User: What is the target?

Reply: It is a LuxR family transcriptional regulator from Bacteroidota, possibly just one domain of it. Every structure discussed here is a computed model, and every binding outcome is a prediction rather than a measurement.

User: The target sequence is: MNKIDKKQLKAEFLDSKPLMGVLTIYNRVENKTYIADSLNLTALSNRIRFMLNMGQFDNKNLQADWNQLGEGNFLFENAVIIPFENDKIIDYKRVVHHAATELKSKVSETTSIY

The starting design, a 77-residue minibinder, is: SEEDLSEEEKIYYFDKGLELYFKIKKEGKNNPELIKRAKRAIIIALKSDKAEKIMGKRVYEELLKMLEELEELEEQQ

Co-folded model of the target and the binder:
Amino acid sequence: MNKIDKKQLKAEFLDSKPLMGVLTIYNRVENKTYIADSLNLTALSNRIRFMLNMGQFDNKNLQADWNQLGEGNFLFENAVIIPFENDKIIDYKRVVHHAATELKSKVSETTSIY
Amino acid sequence: SEEDLSEEEKIYYFDKGLELYFKIKKEGKNNPELIKRAKRAIIIALKSDKAEKIMGKRVYEELLKMLEELEELEEQQ
């Protein structure tokens, strides 16, 4: 089997800039929400779903509800999308974290938070 | 070489593997190029000397299972 160098491999999988912001996972049966921020929302969403299906997710209350209720009772949503700004120096890690904290504060008024 | 991937690079190809795998499952199984790319990303994620230790055994075994599934789909093309 032929090896491929890193440059060629990276070019094969090169993507446009990923969406960043805040993911919510809403349990429509129990009215509970999980909230997390990311610089790559698609990667986060895929990883969480994968881990939940494996029984390996870190939030044990969400894992338990996932096991009991099944994937179809949970809504994954990019609740906040932070636009990329070419002409500015922005600490996006801090921006998405702050957005998640603000959303948690608002959502907790009407919904349980995982 | 590809054997010396950083932790960040391994996570990138793990994420790519998952993305492409779920795209195949959602959009149908008749895209040979997408199947080939998904297989390649998963193989790269699995190649590290530390892959099983870093991912954990269940995750590692599931990636192998996904790879087998993709190989079967590829043979059906």
């Amino acid at each position: 089997m032929n090896k491929i160098d890193k440059k060629q491999l990276k070019a094969e999988f090169l993507d446009s800039k990923p969406l960043m912001g805040v993911l919510t996972i809403y349990n429509r049966v129990e009215n509970k929400t999980y909230i997390a921020d990311s610089l790559n929302l698609t990667a986060l969403s895929n990883r969480i779903r994968f881990m939940l299906n494996m029984g390996q997710f870190d939030n044990k209350n969400l894992q338990a509800d996932w096991n009991q209720l099944g994937e179809g009772n949970f809504l994954f949503e990019n609740a906040v999308i932070i636009p990329f700004e070419n002409d500015k120096i922005i600490d996006y890690k801090r921006v998405v974290h702050h957005a998640a904290t603000e959303l948690k504060s608002k959502v907790s008024e009407t919904t349980s938070i995982y | 070489s590809e054997e010396d991937l950083s932790e960040e690079e391994k996570i990138y190809y793990f994420d790519k593997g998952l993305e492409l795998y779920f795209k195949i499952k959602k959009e149908g199984k008749n895209n040979p190029e997408l199947i080939k790319r998904a297989k390649r990303a998963i193989i790269i994620a699995l190649k590290s000397d530390k892959a099983e230790k870093i991912m954990g055994k269940r995750v590692y075994e599931e990636l192998l299972k996904m790879l087998e599934e993709l190989e079967e789909l590829e043979e059906q093309q």

Where does it sit?

Reply: It spans two mostly helical patches. Target K6, L9, E12, F13 and D15 meet the binder's opening loop and helices 1 and 2. Target A43, N46, R47, F50, M51, M54 and Q56 meet binder helices 1 and 4. Both patches mix hydrophobic and polar side chains.

User: What does the first trial, I43E/V59P, do?

Reply: The predicted effect is positive, and this variant becomes the incumbent, the best design so far and the base for further mutations. In helix 4, proline keeps valine's contacts with target F50 and M51 and adds M54 and Q56. In helix 2, glutamate grazes target M1, where isoleucine has no steady partner. The compact proline ring may suit this largely hydrophobic patch, but the trial does not separate the mutations.

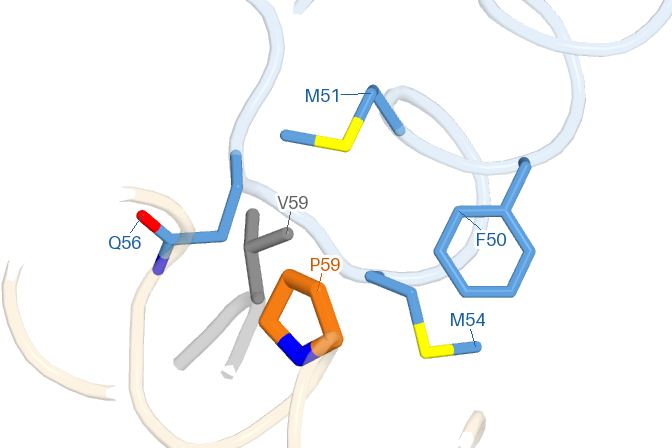
V59P beside target F50, M51, M54 and Q56, with the old side chain gray, the new one orange and target residues blue. Here and below, any dashes link polar atoms that lie close in one sampled model; the text follows the consensus of the predictions, so the two can differ.

User: How about L20R/E43Q?

Reply: The predicted effect is neutral, so the incumbent stays. Binder position 20, in helix 1, trades hydrophobic contact with target F13 for a salt bridge to target E12, while position 43 loses its faint touch on target M1. The binder also shifts, and the gains and losses may cancel.

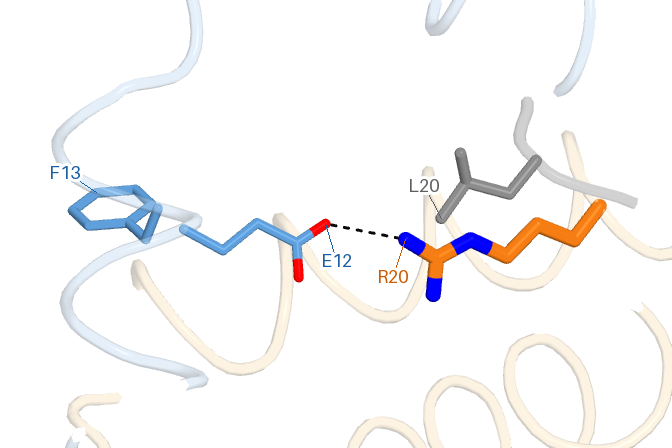
L20R with target E12 and F13.

User: What happens with R40H?

Reply: It has a negative predicted effect and is dropped. Binder R40, in helix 2, forms a salt bridge with target E12 and lies against target F13. Histidine, shorter and mostly uncharged, does neither. That probably contributes, along with contacts lost elsewhere to target K6.

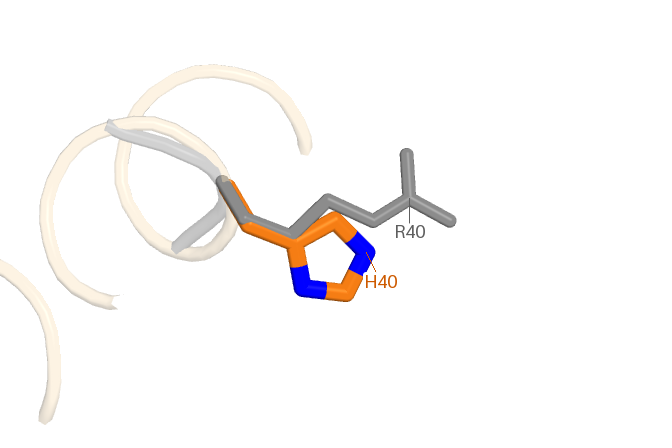
R40H, with the old binder laid onto the new pose and no target residue near enough to draw.

User: And K16R/L18P?

Reply: The predicted effect is strongly negative, and the incumbent stands. Before the change, binder K16 pairs with target D15, and binder L18 rests against target N46 and F50. The variant cannot be placed reliably, so its contacts are unknown. Proline within helix 1 removes a backbone hydrogen bond and may distort the helix, though K16R could also contribute.

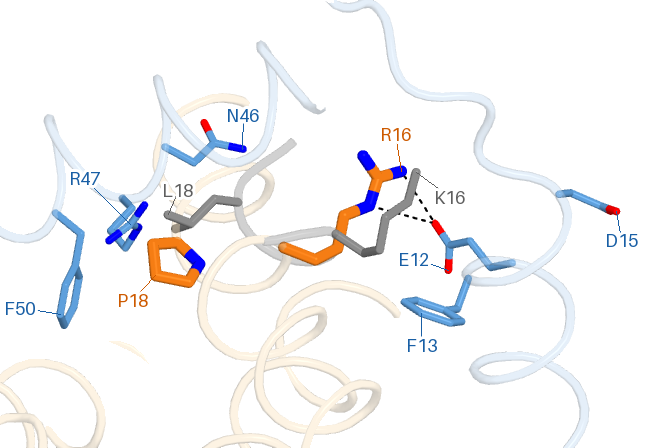
K16R/L18P with target E12, F13, D15, N46, R47 and F50.

User: What does Y12W/E19P give?

Reply: A strongly negative predicted effect, so neither mutation is kept. In helix 1, binder Y12 only brushes target F13, and E19 only brushes target N46. Losing such light contacts hardly explains why the variant has no dependable placement. Helix disruption by proline is plausible, as is crowding by tryptophan.

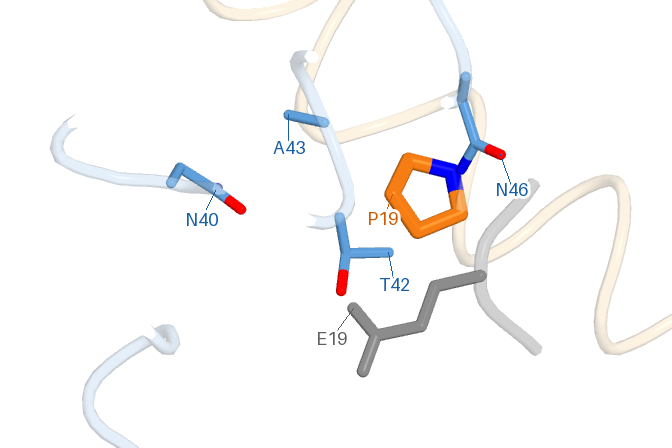
E19P with target N40, T42, A43 and N46.

User: What about E7K/I11L?

Reply: Here the predicted effect is positive, and both helix 1 mutations join the incumbent. Binder I11 scarcely reaches target R47, whereas leucine settles against it, perhaps because its branching better fits the arginine's hydrocarbon stem. Position 7 has no steady target contact either way, although its charge reversal could still matter.

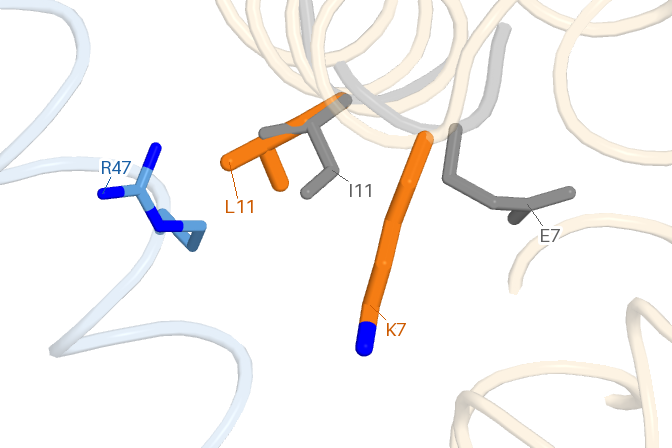
E7K/I11L with target R47.

User: How does Y13F/A41L fare?

Reply: Its predicted effect is strongly negative, and it is discarded. In the incumbent, Y13 of helix 1 lies against target L9 and F13, and A41 of helix 2 meets that same target phenylalanine. No trustworthy arrangement emerges for the variant. Leucine may overfill a space sized for alanine, or the tyrosine hydroxyl may be needed.

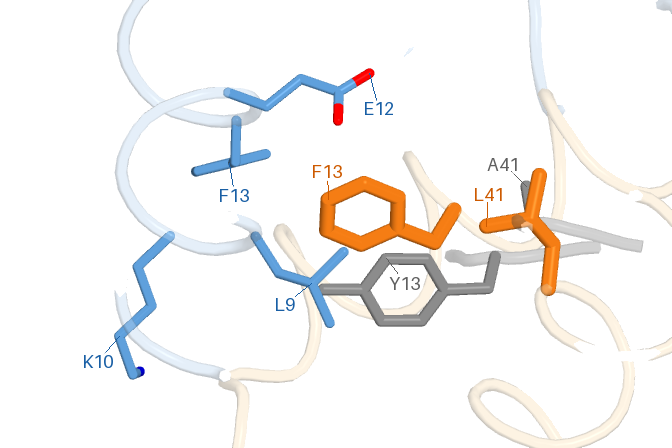
Y13F/A41L with target L9, K10, E12 and F13.

User: And R58A/P59V?

Reply: The predicted effect is negligible, leaving the incumbent in place. In helix 4, position 58 swaps contact with target M54 for Q56. Valine at 59 retains target F50, M51 and Q56 but loses M54. Much of the patch stays covered, suggesting that proline is not essential in this combination.

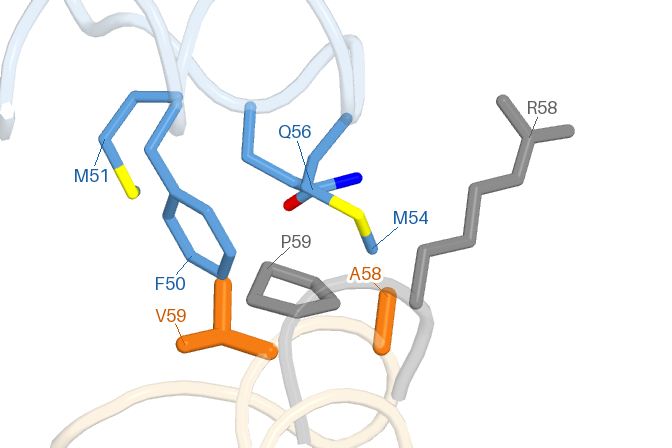
R58A/P59V with target F50, M51, M54 and Q56.

User: What comes of F14L/R40E?

Reply: The pair has a negative predicted effect and is not retained. In helix 1, leucine keeps phenylalanine's contact with target R47 but loses F50. Glutamate at 40 gives up both the salt bridge to target E12 and the contact with target F13. Binder Y13 and K16 also lose their packing against that ring. Either mutation could be responsible.

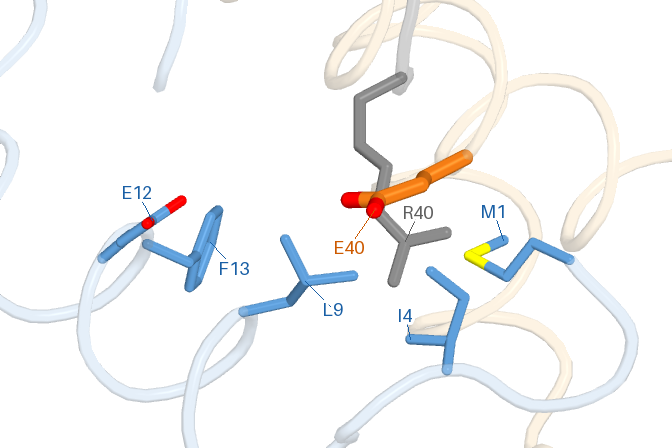
R40E with target M1, I4, L9, E12 and F13.

User: What about R37E/R58F?

Reply: Strongly negative is the predicted effect, and the incumbent is unchanged. Binder R37, in helix 2, skims target E12 and F13, while R58 leans on target M54. Neither replacement holds a steady contact, and the binder shifts, losing its salt bridge to target K6. Repulsion between the new glutamate and target E12 is one possible cause.

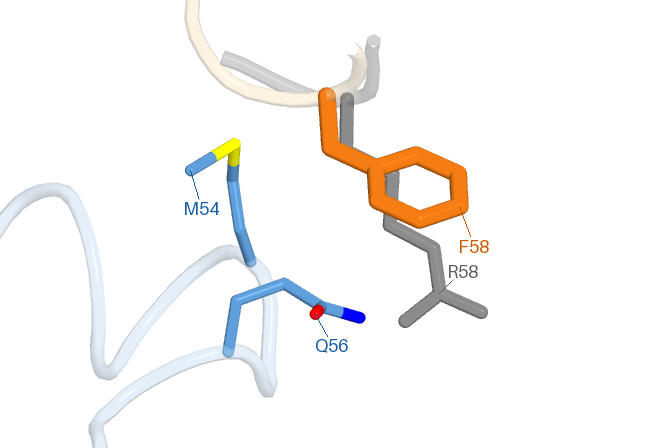
R58F with target M54 and Q56, the old binder laid onto the new pose.

User: What does F22I do?

Reply: Its predicted effect is positive, making this the new incumbent. Phenylalanine at this helix 1 position has no steady partner, but isoleucine sits against target N46. The smaller, branched side chain probably fits that spot better. The gain comes even though binder R40 loses its salt bridge to target E12.

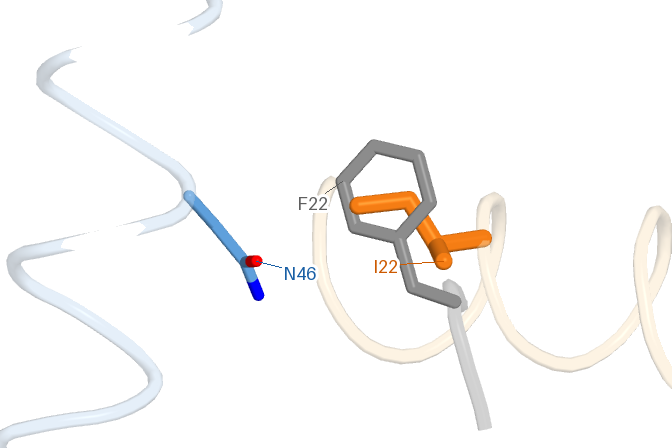
F22I with target N46.

User: And E19R/I22V?

Reply: The predicted effect is strongly negative, so both are dropped. Binder E19 lightly touches target N46 and I22 rests against it, but neither replacement keeps a steady contact. The binder moves, separating its L18 from target N46 and breaking the salt bridge from binder D15 to target R47. Valine may be too short, or the charge reversal may disturb the fit.

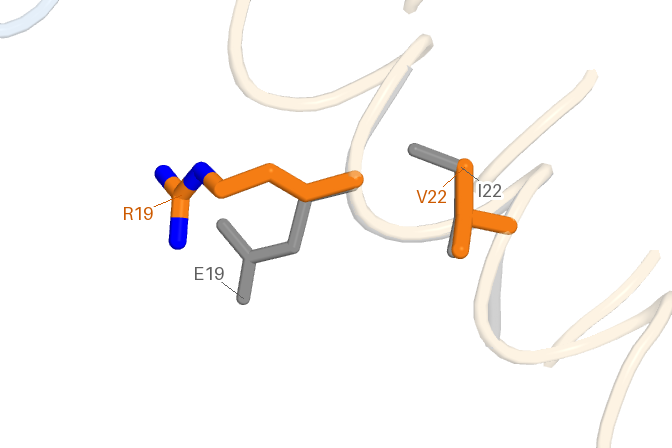
E19R/I22V, with the old binder laid onto the new pose and no target residue near enough to draw.

User: How about P59V/E62Y?

Reply: This trial has a strongly negative predicted effect, and the incumbent stays. Binder P59 and E62 both lie against target F50 and M54, whereas the variant's placement is uncertain. Since valine at 59 is tolerated alongside R58A, the bulky tyrosine is the likelier cause, though it is not tested alone.

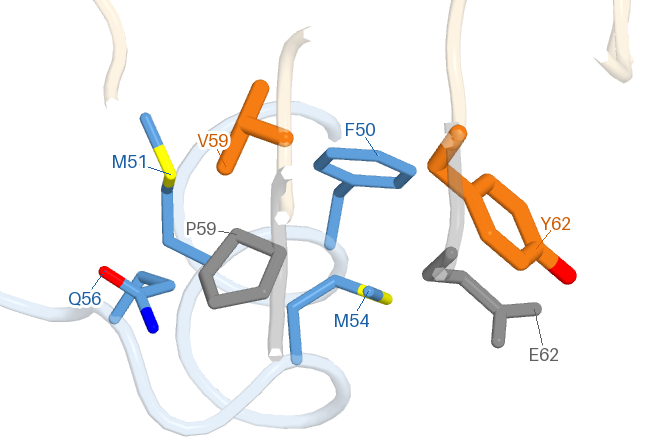
P59V/E62Y with target F50, M51, M54 and Q56.

User: What happens with Y12R/L18E?

Reply: The predicted effect is negative by a wide margin, and neither is carried forward. Binder Y12 now just grazes target E12, while L18 covers target N46 and F50. The variant yields no reliable complex. Burying a charge beside target F50 would plausibly be costly, and both replacements tried for L18 fare badly, though each comes with another mutation.

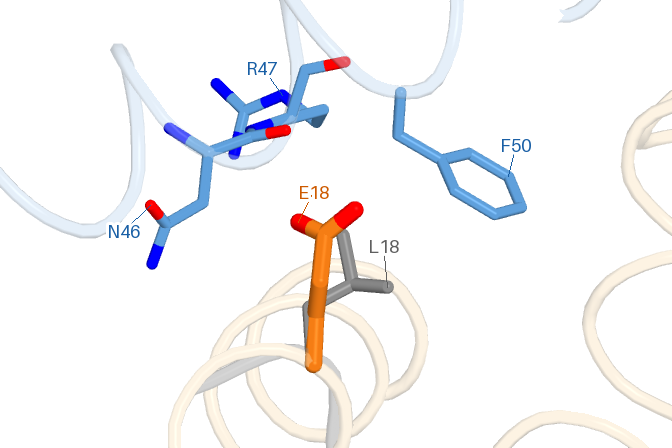
L18E with target N46, R47 and F50, the variant laid onto the earlier design's pose.

User: What does R40E do alone?

Reply: The predicted effect is essentially nil, so the incumbent keeps arginine. The binder shifts, but neither side chain has a steady target contact here. Position 40 apparently matters when it engages target E12 and F13, as in the earlier trials, and tolerates change when it does not.

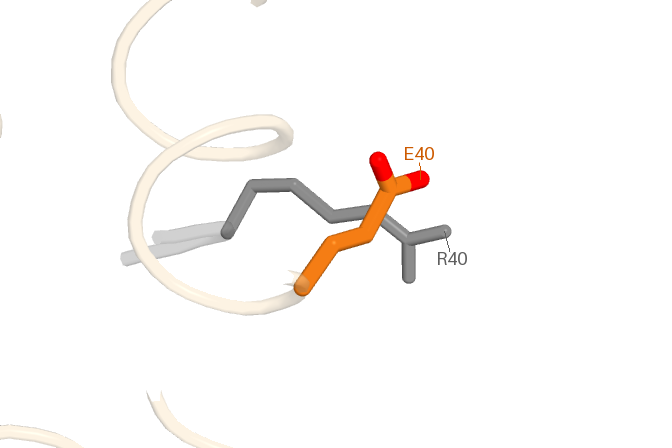
R40E, with no target residue near enough to draw.

User: And F14L/L20Y?

Reply: The predicted effect is positive, and both enter the incumbent. Binder L20 has no steady contact by this stage, whereas tyrosine reaches target F13. At 14, phenylalanine's packing against target R47 and F50 gives way to light touches on those residues and M51. Elsewhere, binder I44 gains contact with target F13, and Y12 with target K10. Fuller packing around target F13 may outweigh the looser fit at 14, but neither mutation is isolated.

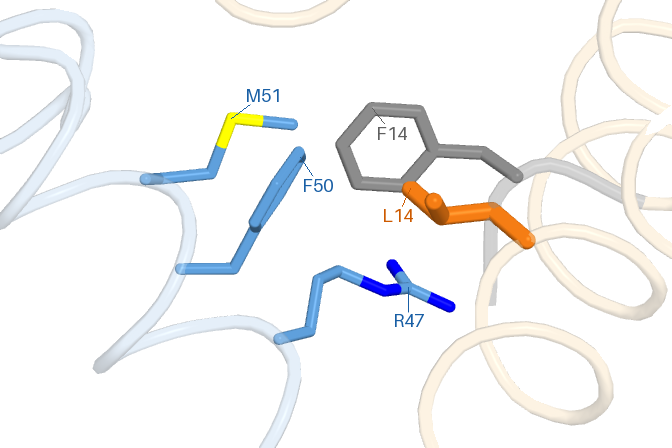
F14L with target R47, F50 and M51.

User: Which design is best overall?

Reply: The one carrying E7K/I11L/F14L/L20Y/F22I/I43E/V59P. Its predicted binding is far better than the starting design's, and its interface is modeled with confidence. Its sequence is: SEEDLSKEEKLYYLDKGLEYYIKIKKEGKNNPELIKRAKRAIEIALKSDKAEKIMGKRPYEELLKMLEELEELEEQQ

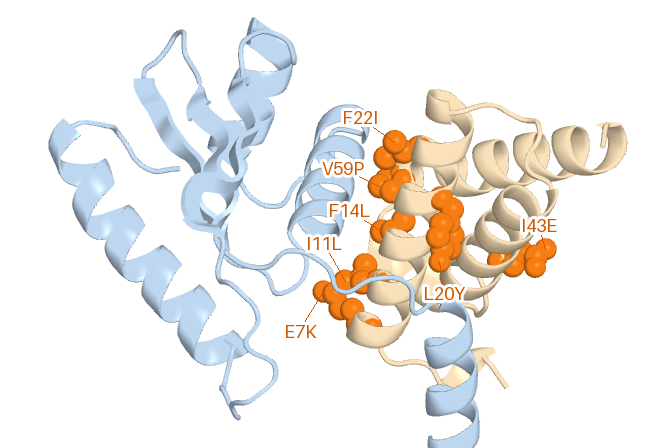
The whole final complex, with the target pale blue, the binder pale orange and side chains that differ from the start as orange spheres.

User: What does this target want from a binder?

Reply: The predictions favor close packing around target F13 and F50. Around target F13, the binder supplies aromatic Y13 and Y20, small A41 and aliphatic I44. Around target F50, it supplies aliphatic L18 and L63, a compact residue at 59, and E62. Nearby, they favor isoleucine at binder 22 against target N46 and, less certainly, leucine at 11 against target R47. Complementary charges complete the modeled interface: binder E9 with target K6, binder D15 with target R47, and binder R37 with target D15.

The predictions disfavor proline within helix 1, acidic residues at binder 18 or 37, added bulk at 41 or 62, the E19R/I22V combination, and replacing R40 while it pairs with target E12. Most of these cautions come from paired mutations, so the blame on any single position remains an inference.